Student: How does an antibody grip a site that mixes acidic side chains, exposed strand backbone and patches of nonpolar surface? The target is a HicB family protein, and the binder is an antibody Fv.

Target: MNAMTYKGYSARVDYDDDDEIFFGRIAGIRDGVSFHSETVAGLKAAFHEAVDDYIETCAKIGKSPQKPYSGNLMLRVDPSVHSKVAMAAEVAGKSLNQWGEEVLREAAEKQIA

Starting design: VH: QVQLVQSGAEVKKPGSSVKVSCKASGGNFSRAYISWVRQAPGQGLEYLGWIIPIYDRTKYNEKFKGRVTITADKSTSTAYMELSSLRSEDTAVYYCARNAERNYAGPGLAYWGQGTMVTVSS VL: DVVMTQSPLSLPVTLGQPASISCRSSQSVVKRFGINFLYWFQQRPGQSPRRLIYKASNRDSGVPDRFSGSGSGTDFTLKISRVEAEDVGVYYCMQLAKSPPTFGQGTKLEIK

Backbone model:
């Protein structure tokens, strides 16, 4: 993983061409935590400050800081379902993980949207 | 809690300038977007521009470029908007606003000042 | 500039009934991270604007749950499930995807 990490948090970064500034957000949590920097060098510092401030603020208001999900998901399914999923992945030319993630993403996004 | 307190009402003559202040308390002023928005009597809202104090970085609505100057003083947590070459159509309530704490991905306008009435008349 | 068009501009509503305000943008308001940079504000008579909804569908703290935002891309809706007397005022949408930020014309909500 090539993402910036700090105290168990990861950042997503994007460049805003209109404002000519880099923006980042903490990934994998529902709380909205973002930061910015005019430089690549400043992005890491801004990210660290945002994480530290988030944790400190949570402590001040008596809230547990949210933790990002690991991305590891273990499912126990009926053997016949497992067989069908494995077959479907092979027919699609994908690993079980690739196929499963695509299906889970689509199903979850449909329910959340 | 973030609060924004603006300077008092002003009456100005055409051709002059006005400088409105916006004092922030609470939150991280230096990394915030501080925005200016105006509202002519009985009209809608019109965006003027913003500043990010830590960078002294501004962006203006091109409609006002050349007449509006936005500045900030980090030591007093105060932003300023100066509008020059005033015309009668500049009569409006001028608001400062800022983004939500920890959300620096744009102006956002989460917190608003009380407004400053600027009247331009001969 | 991105033009924001609200409908209706005048919205008389009976107390306790639902209300719905449409906001349409001339360009997509999706920006960084795939987020809709669309915001809703309420301005009660004689007061400063107050943000209700950020990023199309997120309710600000202290905003009653009878307010909800929905939509994506260019078409957005603010709904009030049961209008109360305190909801009287002008409602504005705003886009923050393209500079300069622009507001809709406003929708004046009144009690019949």
């Amino acid at each position: 993983m090539n993402a910036m990490t700090y105290k168990g948090y990861s950042a997503r970064v994007d460049y805003d061409d209109d404002d000519e500034i880099f923006f980042g957000r903490i990934a994998g949590i529902r709380d909205g935590v973002s930061f910015h920097s005019e430089t690549v060098a400043g992005l890491k510092a801004a990210f660290h400050e945002a994480v530290d401030d988030y944790i400190e603020t949570c402590a001040k208001i008596g809230k547990s800081p949210q933790k990002p999900y690991s991305g590891n998901l273990m499912l126990r399914v009926d053997p016949s379902v497992h067989s069908k999923v494995a077959m479907a992945a092979e027919v699609a030319g994908k690993s079980l993980n690739q196929w499963g993630e695509e299906v889970l993403r689509e199903a979850a996004e449909k329910q959340i949207a | 809690q973030v609060q924004l307190v603006q300077s008092g009402a002003e009456v100005k003559k055409p051709g002059s300038s006005v400088k409105v202040s916006c004092k922030a308390s609470g939150g991280n002023f230096s990394r915030a977007y501080i925005s200016w928005v105006r509202q002519a009597p009985g009209q809608g809202l019109e965006y003027l521009g913003w500043i990010i104090p830590i960078y002294d970085r501004t962006k203006y609505n091109e409609k006002f470029k050349g007449r509006v100057t936005i500045t900030a003083d980090k030591s007093t947590s105060t932003a300023y908007m100066e509008l020059s070459s005033l015309r009668s159509e500049d009569t409006a309530v001028y608001y400062c606003a800022r983004n939500a704490e920890r959300n620096y991905a744009g102006p956002g306008l989460a917190y608003w000042g009380q407004g400053t009435m600027v009247t331009v008349s001969s | 500039d991105v033009v924001m068009t609200q409908s209706p501009l005048s919205l008389p509503v009976t107390l306790g009934q639902p209300a719905s305000i449409s906001c349409r943008s001339s360009q997509s308001v999706v920006k960084r991270f795939g987020i809709n940079f669309l915001y809703w504000f309420q301005q009660r008579p004689g007061q400063s604007p107050r943000r209700l909804i950020y990023k199309a569908s997120n309710r600000d703290s202290g905003v009653p749950d009878r307010f909800s935002g929905s939509g994506s891309g260019t078409d957005f809706t603010l709904k009030i499930s049961r209008v109360e007397a305190e909801d009287v005022g002008v409602y504005y949408c705003m886009q923050l995807a393209k500079s300069p930020p622009t507001f809709g014309q406003g929708t004046k909500l009144e009690i019949k």

Tutor: It has to pair charges, satisfy hydrogen bonds and cover nonpolar surface in a single pose. All structures and binding outcomes here are computed, not measured. HC and LC mark the binder's heavy and light chains, and other residues are the target's. Numbering is sequential along each chain rather than by an antibody scheme.

At the start, CDR-H3 hydrogen-bonds to the target strand at S34, CDR-H2 reaches from D18 and D19 across to H36 and E38, and CDR-L1 sits around D14 and D16. Each variant is built on the baseline, the best design so far, and compared with it.

Student: Is HC R102L enhancing, neutral or detrimental for affinity?

Tutor: Enhancing, in the prediction. The CDR-H3 arginine lies against D53 and T57 on a target helix and pairs its backbone with that of S34. Leucine keeps these contacts and adds V33 and Y54, which suggests that this spot suits a nonpolar side chain despite the nearby acid. The gain comes even though HC K59 loses its salt bridge to D18 and HC Y104 loses contact with F35 and H36. The mutation enters the baseline.

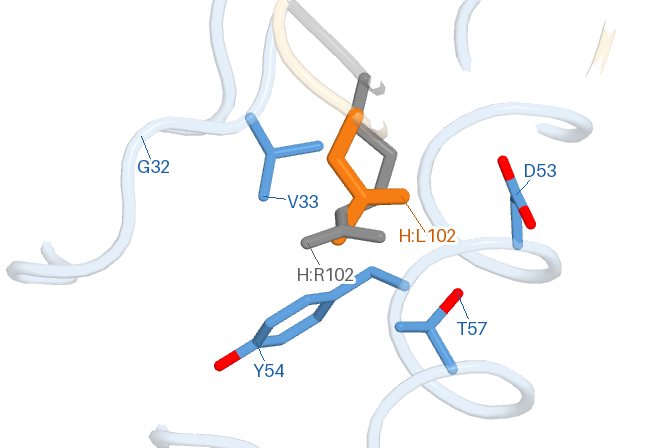
HC R102L beside target V33, D53, Y54 and T57, with the old side chain gray, the new one orange and target residues blue. Throughout, dashed lines are the polar contacts of just the one model drawn; some don't hold up in repeat predictions, and the text doesn't count them.

Student: Briefly, how do HC R31N and HC Y55K together change binding?

Tutor: They erode predicted binding severely. In CDR-H1, HC R31 forms a salt bridge with E49 and a hydrogen bond from its backbone to H36. In CDR-H2, HC Y55 rests against I21, H36, S37 and E38, hydrogen-bonding to H36 and to the backbone of H36 and S37. The variant cannot be placed reliably on the target, so its contacts are unknown, and this pair alone cannot apportion the blame. The baseline stays.

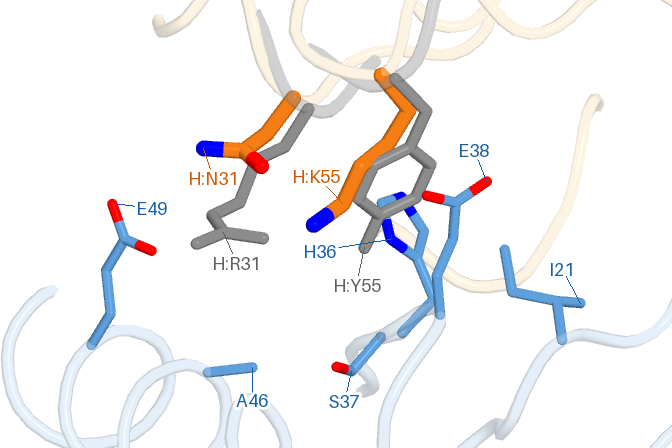
HC R31N and HC Y55K laid onto the baseline pose, near target I21, H36, S37, E38 and E49.

Student: Were the binder to carry HC N28R, how would it fare?

Tutor: Likely on par with the baseline. This CDR-H1 asparagine only grazes E49, while arginine reaches D53 and forms a salt bridge. An exposed ion pair may repay little more than the cost of shedding water and ordering a long side chain. The mutation is not kept.

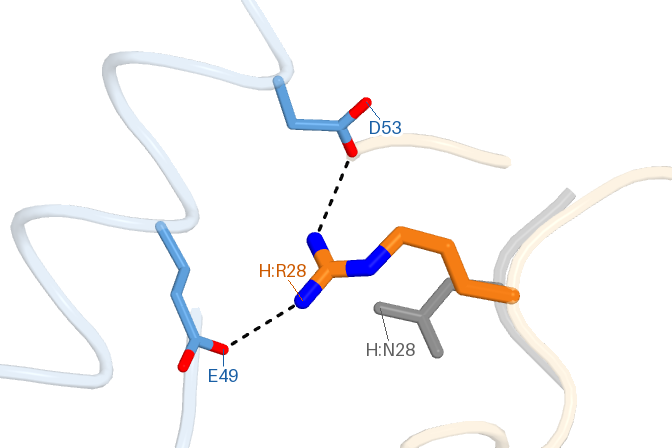
HC N28R with target E49 and D53.

Student: Is HC Y55K combined with LC F33W bad news for binding?

Tutor: Yes, predicted binding suffers badly. The tyrosine at H36 is again removed, and the CDR-L1 phenylalanine that lies across R12, V13, D14 and R25 becomes a bulkier ring. No trustworthy pose emerges. HC Y55K is a suspect because both poorly placed variants share it, but the effect of the tryptophan cannot be separated out. Neither mutation is kept.

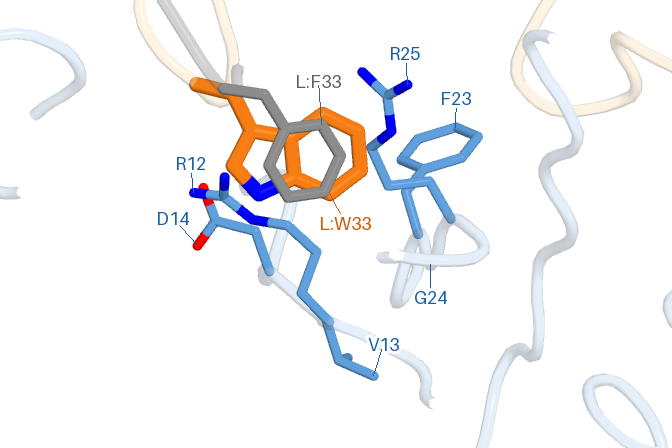
LC F33W with target R12, V13, D14, F23 and R25.

Student: What does HC A105L do to binding?

Tutor: It is predicted to strengthen it. The CDR-H3 alanine offers a backbone hydrogen bond to S34, whereas leucine settles against F23 and S34. Covering the aromatic ring of F23 with a larger aliphatic group plausibly explains the gain. The neighbors adjust too: HC Y104 now lies along S34, F35 and H36, while HC N103 loses its hydrogen bond to S34 and HC R57 its packing against E38. This variant becomes the baseline.

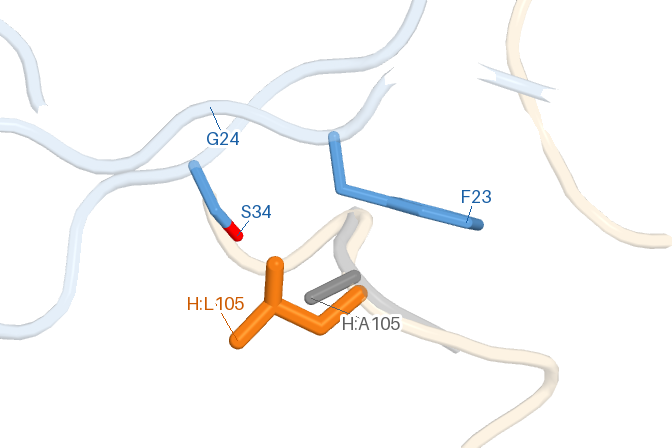
HC A105L with target F23, G24 and S34.

Student: Is LC I35L likely to hurt the interaction?

Tutor: No, the modelled interaction stays about the same. Isoleucine at this CDR-L1 position just brushes R25, and leucine leans on it more fully. Moving a branch in a side chain of equal size probably buries little extra surface. The baseline keeps isoleucine.

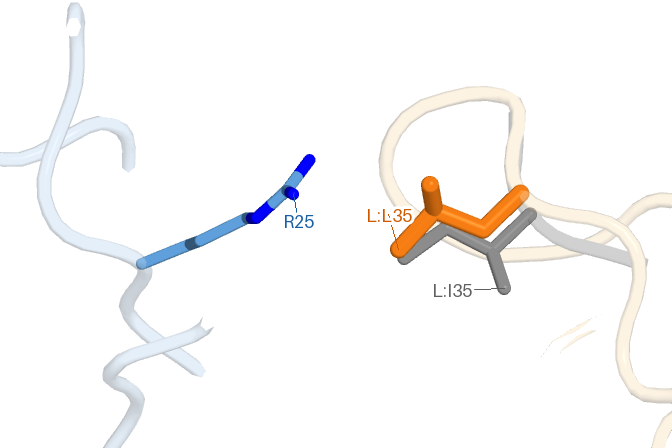
LC I35L with target R25.

Student: How would you classify HC Y55K alone: enhancing, neutral or detrimental?

Tutor: Strongly detrimental, by prediction. Lysine gives up the tyrosine's hydrogen bonds and its packing along H36, S37 and E38, and pairs with E49 instead. The binder shifts, and HC R31 loses its links to H36 and E49. A flexible cation apparently cannot stand in for a ring that both covers the strand and hydrogen-bonds to it. This mutation could by itself account for the earlier losses in which it takes part, though that does not clear its partners. Tyrosine stays.

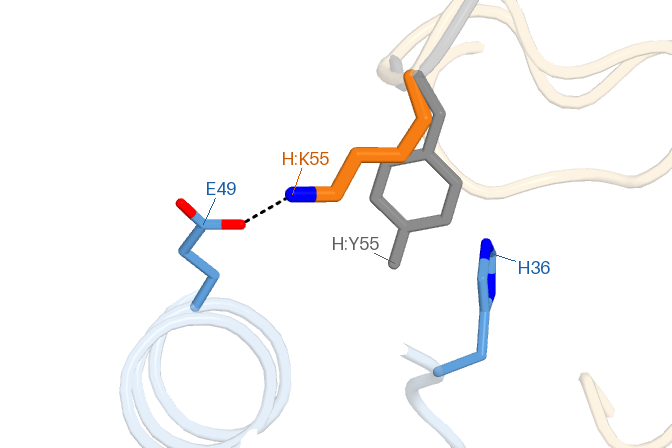
HC Y55K near target H36 and E49, with the old binder laid onto the new pose.

Student: How does LC R32H change binding?

Tutor: It sharply erodes computed binding. The CDR-L1 arginine forms a salt bridge with D16 and touches F23. Histidine hydrogen-bonds to D14 and D16 and still touches F23. Elsewhere the heavy chain gains some packing at H36 and D19, but HC Y55 loses hydrogen bonds to H36 and the S37 backbone, and HC K59 loses its salt bridge to D19. Those distant losses may matter, since the local contacts do not explain so large a drop. The baseline is unchanged.

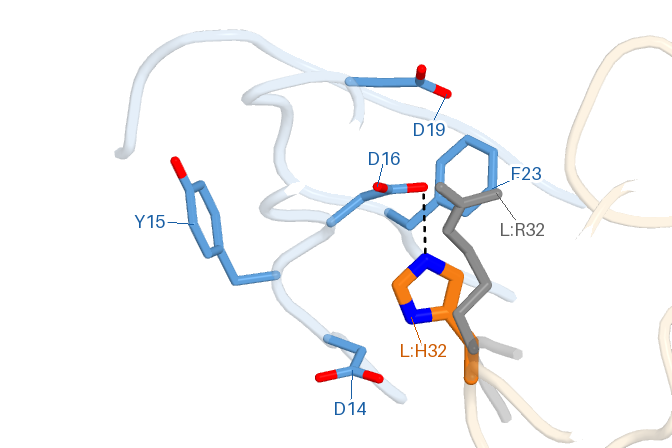
LC R32H with target D14, D16, D19 and F23.

Student: How would a binder carrying HC Y55N compare with the baseline?

Tutor: It is expected to fare far worse. No dependable pose is found, so there are no new contacts to read. Asparagine can hydrogen-bond, but it is much shorter than tyrosine and has no aromatic face to lay over H36, S37 and E38. Taken with the lysine result, this suggests that polarity alone is not enough here. The mutation is dropped.

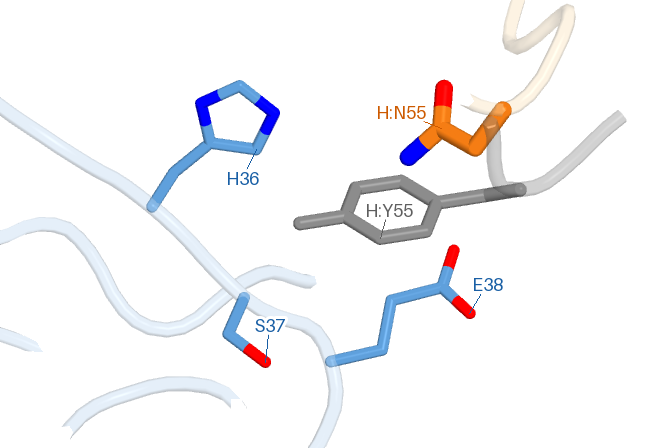
HC Y55N with target H36, S37 and E38.

Student: Frankly, is HC L102K bad news?

Tutor: Yes, binding suffers in the model. Lysine keeps the backbone pairing with S34, touches V33, and adds a salt bridge to D53 and a hydrogen bond to T57, but it loses leucine's contact with Y54. Both arginine and lysine miss Y54 and trail leucine, so nonpolar packing against this helix seems worth more than a positive charge. Leucine stays.

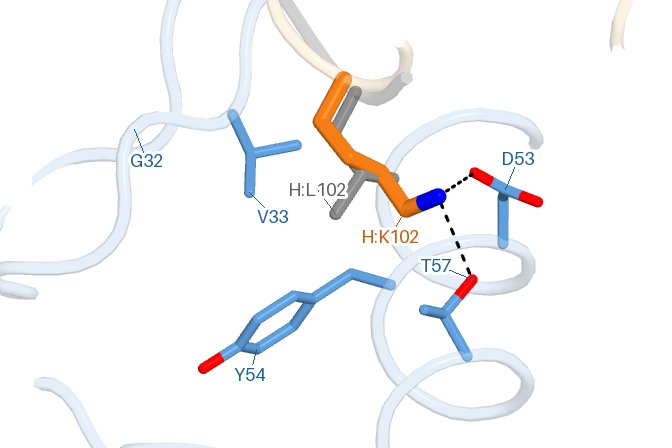
HC L102K with target V33, D53, Y54 and T57.

Student: What does LC N58L do to binding?

Tutor: Nothing notable; predicted binding holds steady. Neither residue at this CDR-L2 position makes a lasting contact with the target. Elsewhere, HC R57 gains a hydrogen bond to the E20 backbone, and LC K55 comes near the similarly charged R25, with no evident net effect. The mutation is left out.

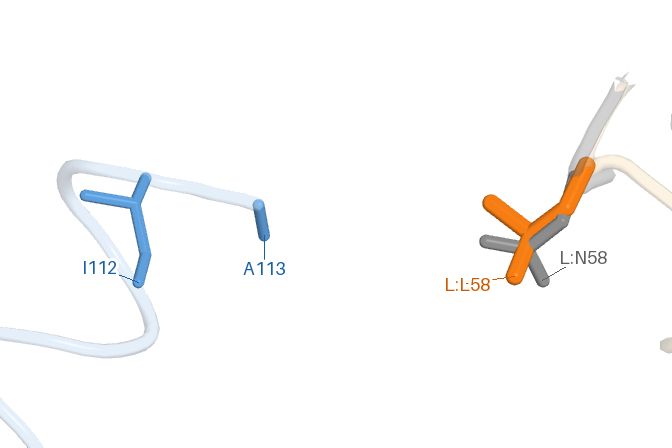
LC N58L with target I112 and A113.

Student: Are HC R57K and HC N103D together likely to hurt the interaction?

Tutor: No, they are predicted to help. In CDR-H2, lysine preserves the arginine's salt bridge with E38 and hydrogen bond to the D19 backbone, and also nestles against I21 and E38. In CDR-H3, aspartate hydrogen-bonds to S34, which the asparagine hardly reaches in the baseline. HC W50 regains contact with D19, and a close approach between the acidic HC E101 and target D53 disappears. Either mutation or both could be responsible, and both join the baseline.

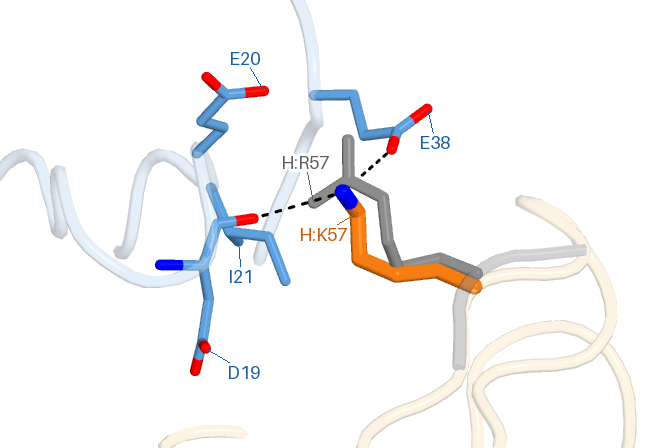
HC R57K with target D19, E20, I21 and E38.

Student: Does HC Y33F count as enhancing, neutral or detrimental?

Tutor: Neutral, as computed. The CDR-H1 tyrosine skims I21, F23 and H36, and phenylalanine sits more closely against F23 and H36. HC L105 also gains a backbone hydrogen bond to S34. The hydroxyl seems dispensable, but removing it brings no clear advantage, so the baseline retains tyrosine.

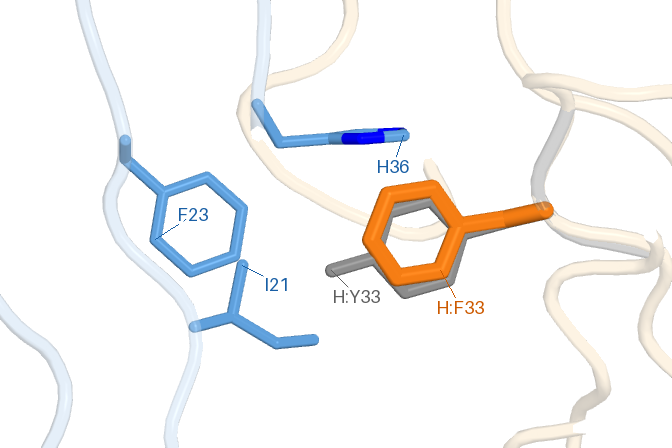
HC Y33F with target I21, F23 and H36.

Student: Explain briefly how HC I52F changes binding.

Tutor: It greatly erodes modelled binding. This CDR-H2 isoleucine makes only glancing contact with I21 and H36. Phenylalanine presses on H36, and the binder moves: HC R31 leaves H36 and E49 for A50 and D53, and HC W50 comes off D19. The ring is probably too large for the space, so a light contact need not mean there is room to fill. Isoleucine stays.

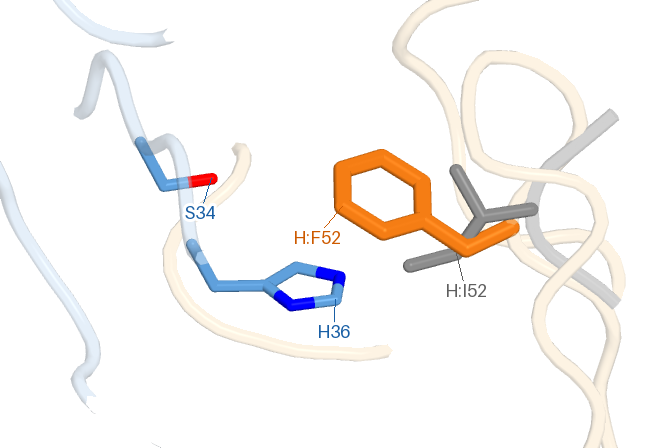
HC I52F near target S34 and H36, with the old binder laid onto the new pose.

Student: Were the binder to carry LC R32S, how would it fare?

Tutor: Likely level with the baseline. Serine gives up the salt bridge to D16 and has only faint contact with D14, D16 and F23. HC Y55 loses its bond to the S37 backbone, while the heavy chain gains packing at H36 and I21. The arginine's salt bridge thus looks dispensable, and its loss alone cannot explain the histidine result. Serine is not adopted.

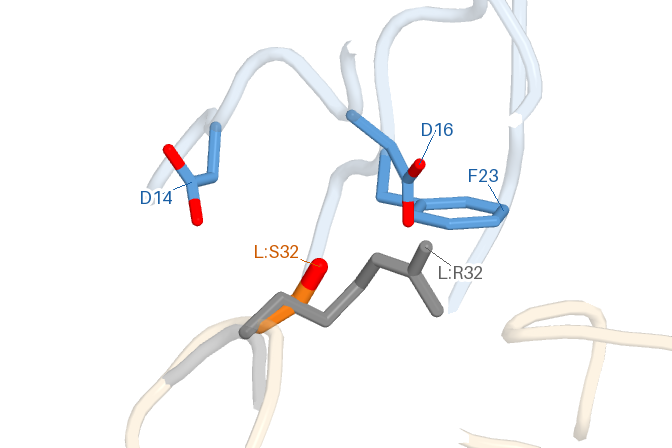
LC R32S with target D14, D16 and F23.

Student: And is LC R32V bad news for binding?

Tutor: No, the prediction is neutral. Valine also forfeits the salt bridge to D16, but rests against D14 and F23. HC Y55 again loses its bond to S37, while HC Y33 and HC I52 close in on H36 and HC K57 bonds to the E20 backbone. The position appears to tolerate small side chains, polar or not, which points to a problem particular to histidine among those tried. The baseline keeps arginine.

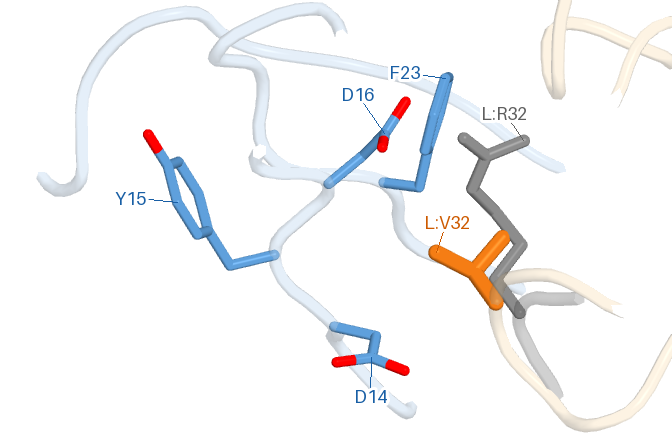
LC R32V with target D14, D16 and F23.

Student: Which design comes out best overall?

Tutor: The one carrying HC R57K, HC R102L, HC N103D and HC A105L. It is predicted to bind far better than the start, with a confidently modelled interface.

Final design: VH: QVQLVQSGAEVKKPGSSVKVSCKASGGNFSRAYISWVRQAPGQGLEYLGWIIPIYDKTKYNEKFKGRVTITADKSTSTAYMELSSLRSEDTAVYYCARNAELDYLGPGLAYWGQGTMVTVSS VL: DVVMTQSPLSLPVTLGQPASISCRSSQSVVKRFGINFLYWFQQRPGQSPRRLIYKASNRDSGVPDRFSGSGSGTDFTLKISRVEAEDVGVYYCMQLAKSPPTFGQGTKLEIK

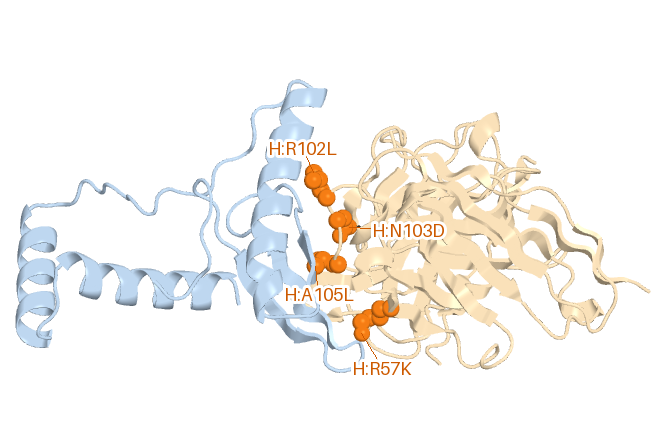
The whole final complex, with the target pale blue, the binder pale orange and the side chains that differ from the start as orange spheres.

Student: So what does this target want from a binder?

Tutor: The predictions favor hydrogen bonds along the strand from S34 to S37, flanked by nonpolar packing. The clearest preference is for HC Y55, whose ring and hydrogen bonding neither lysine nor asparagine replaces. In CDR-H3 they favor backbone pairing with S34, with HC L102 against the helix at Y54 and HC L105 against F23. HC K57 at E38 and HC D103 at S34 are favored as a pair.

Around that center, the modelled interface sets HC R31 against E49, HC K59 against D19, LC K31 against D16 and LC F33 across R12 and R25, though no variant isolates their contributions. Salt bridges do not automatically pay: adding one through HC N28R or removing one through LC R32S or LC R32V changes little. The predictions argue against a positive charge at HC 102, a bulky ring at HC 52, histidine at LC 32, and giving up the tyrosine at HC 55.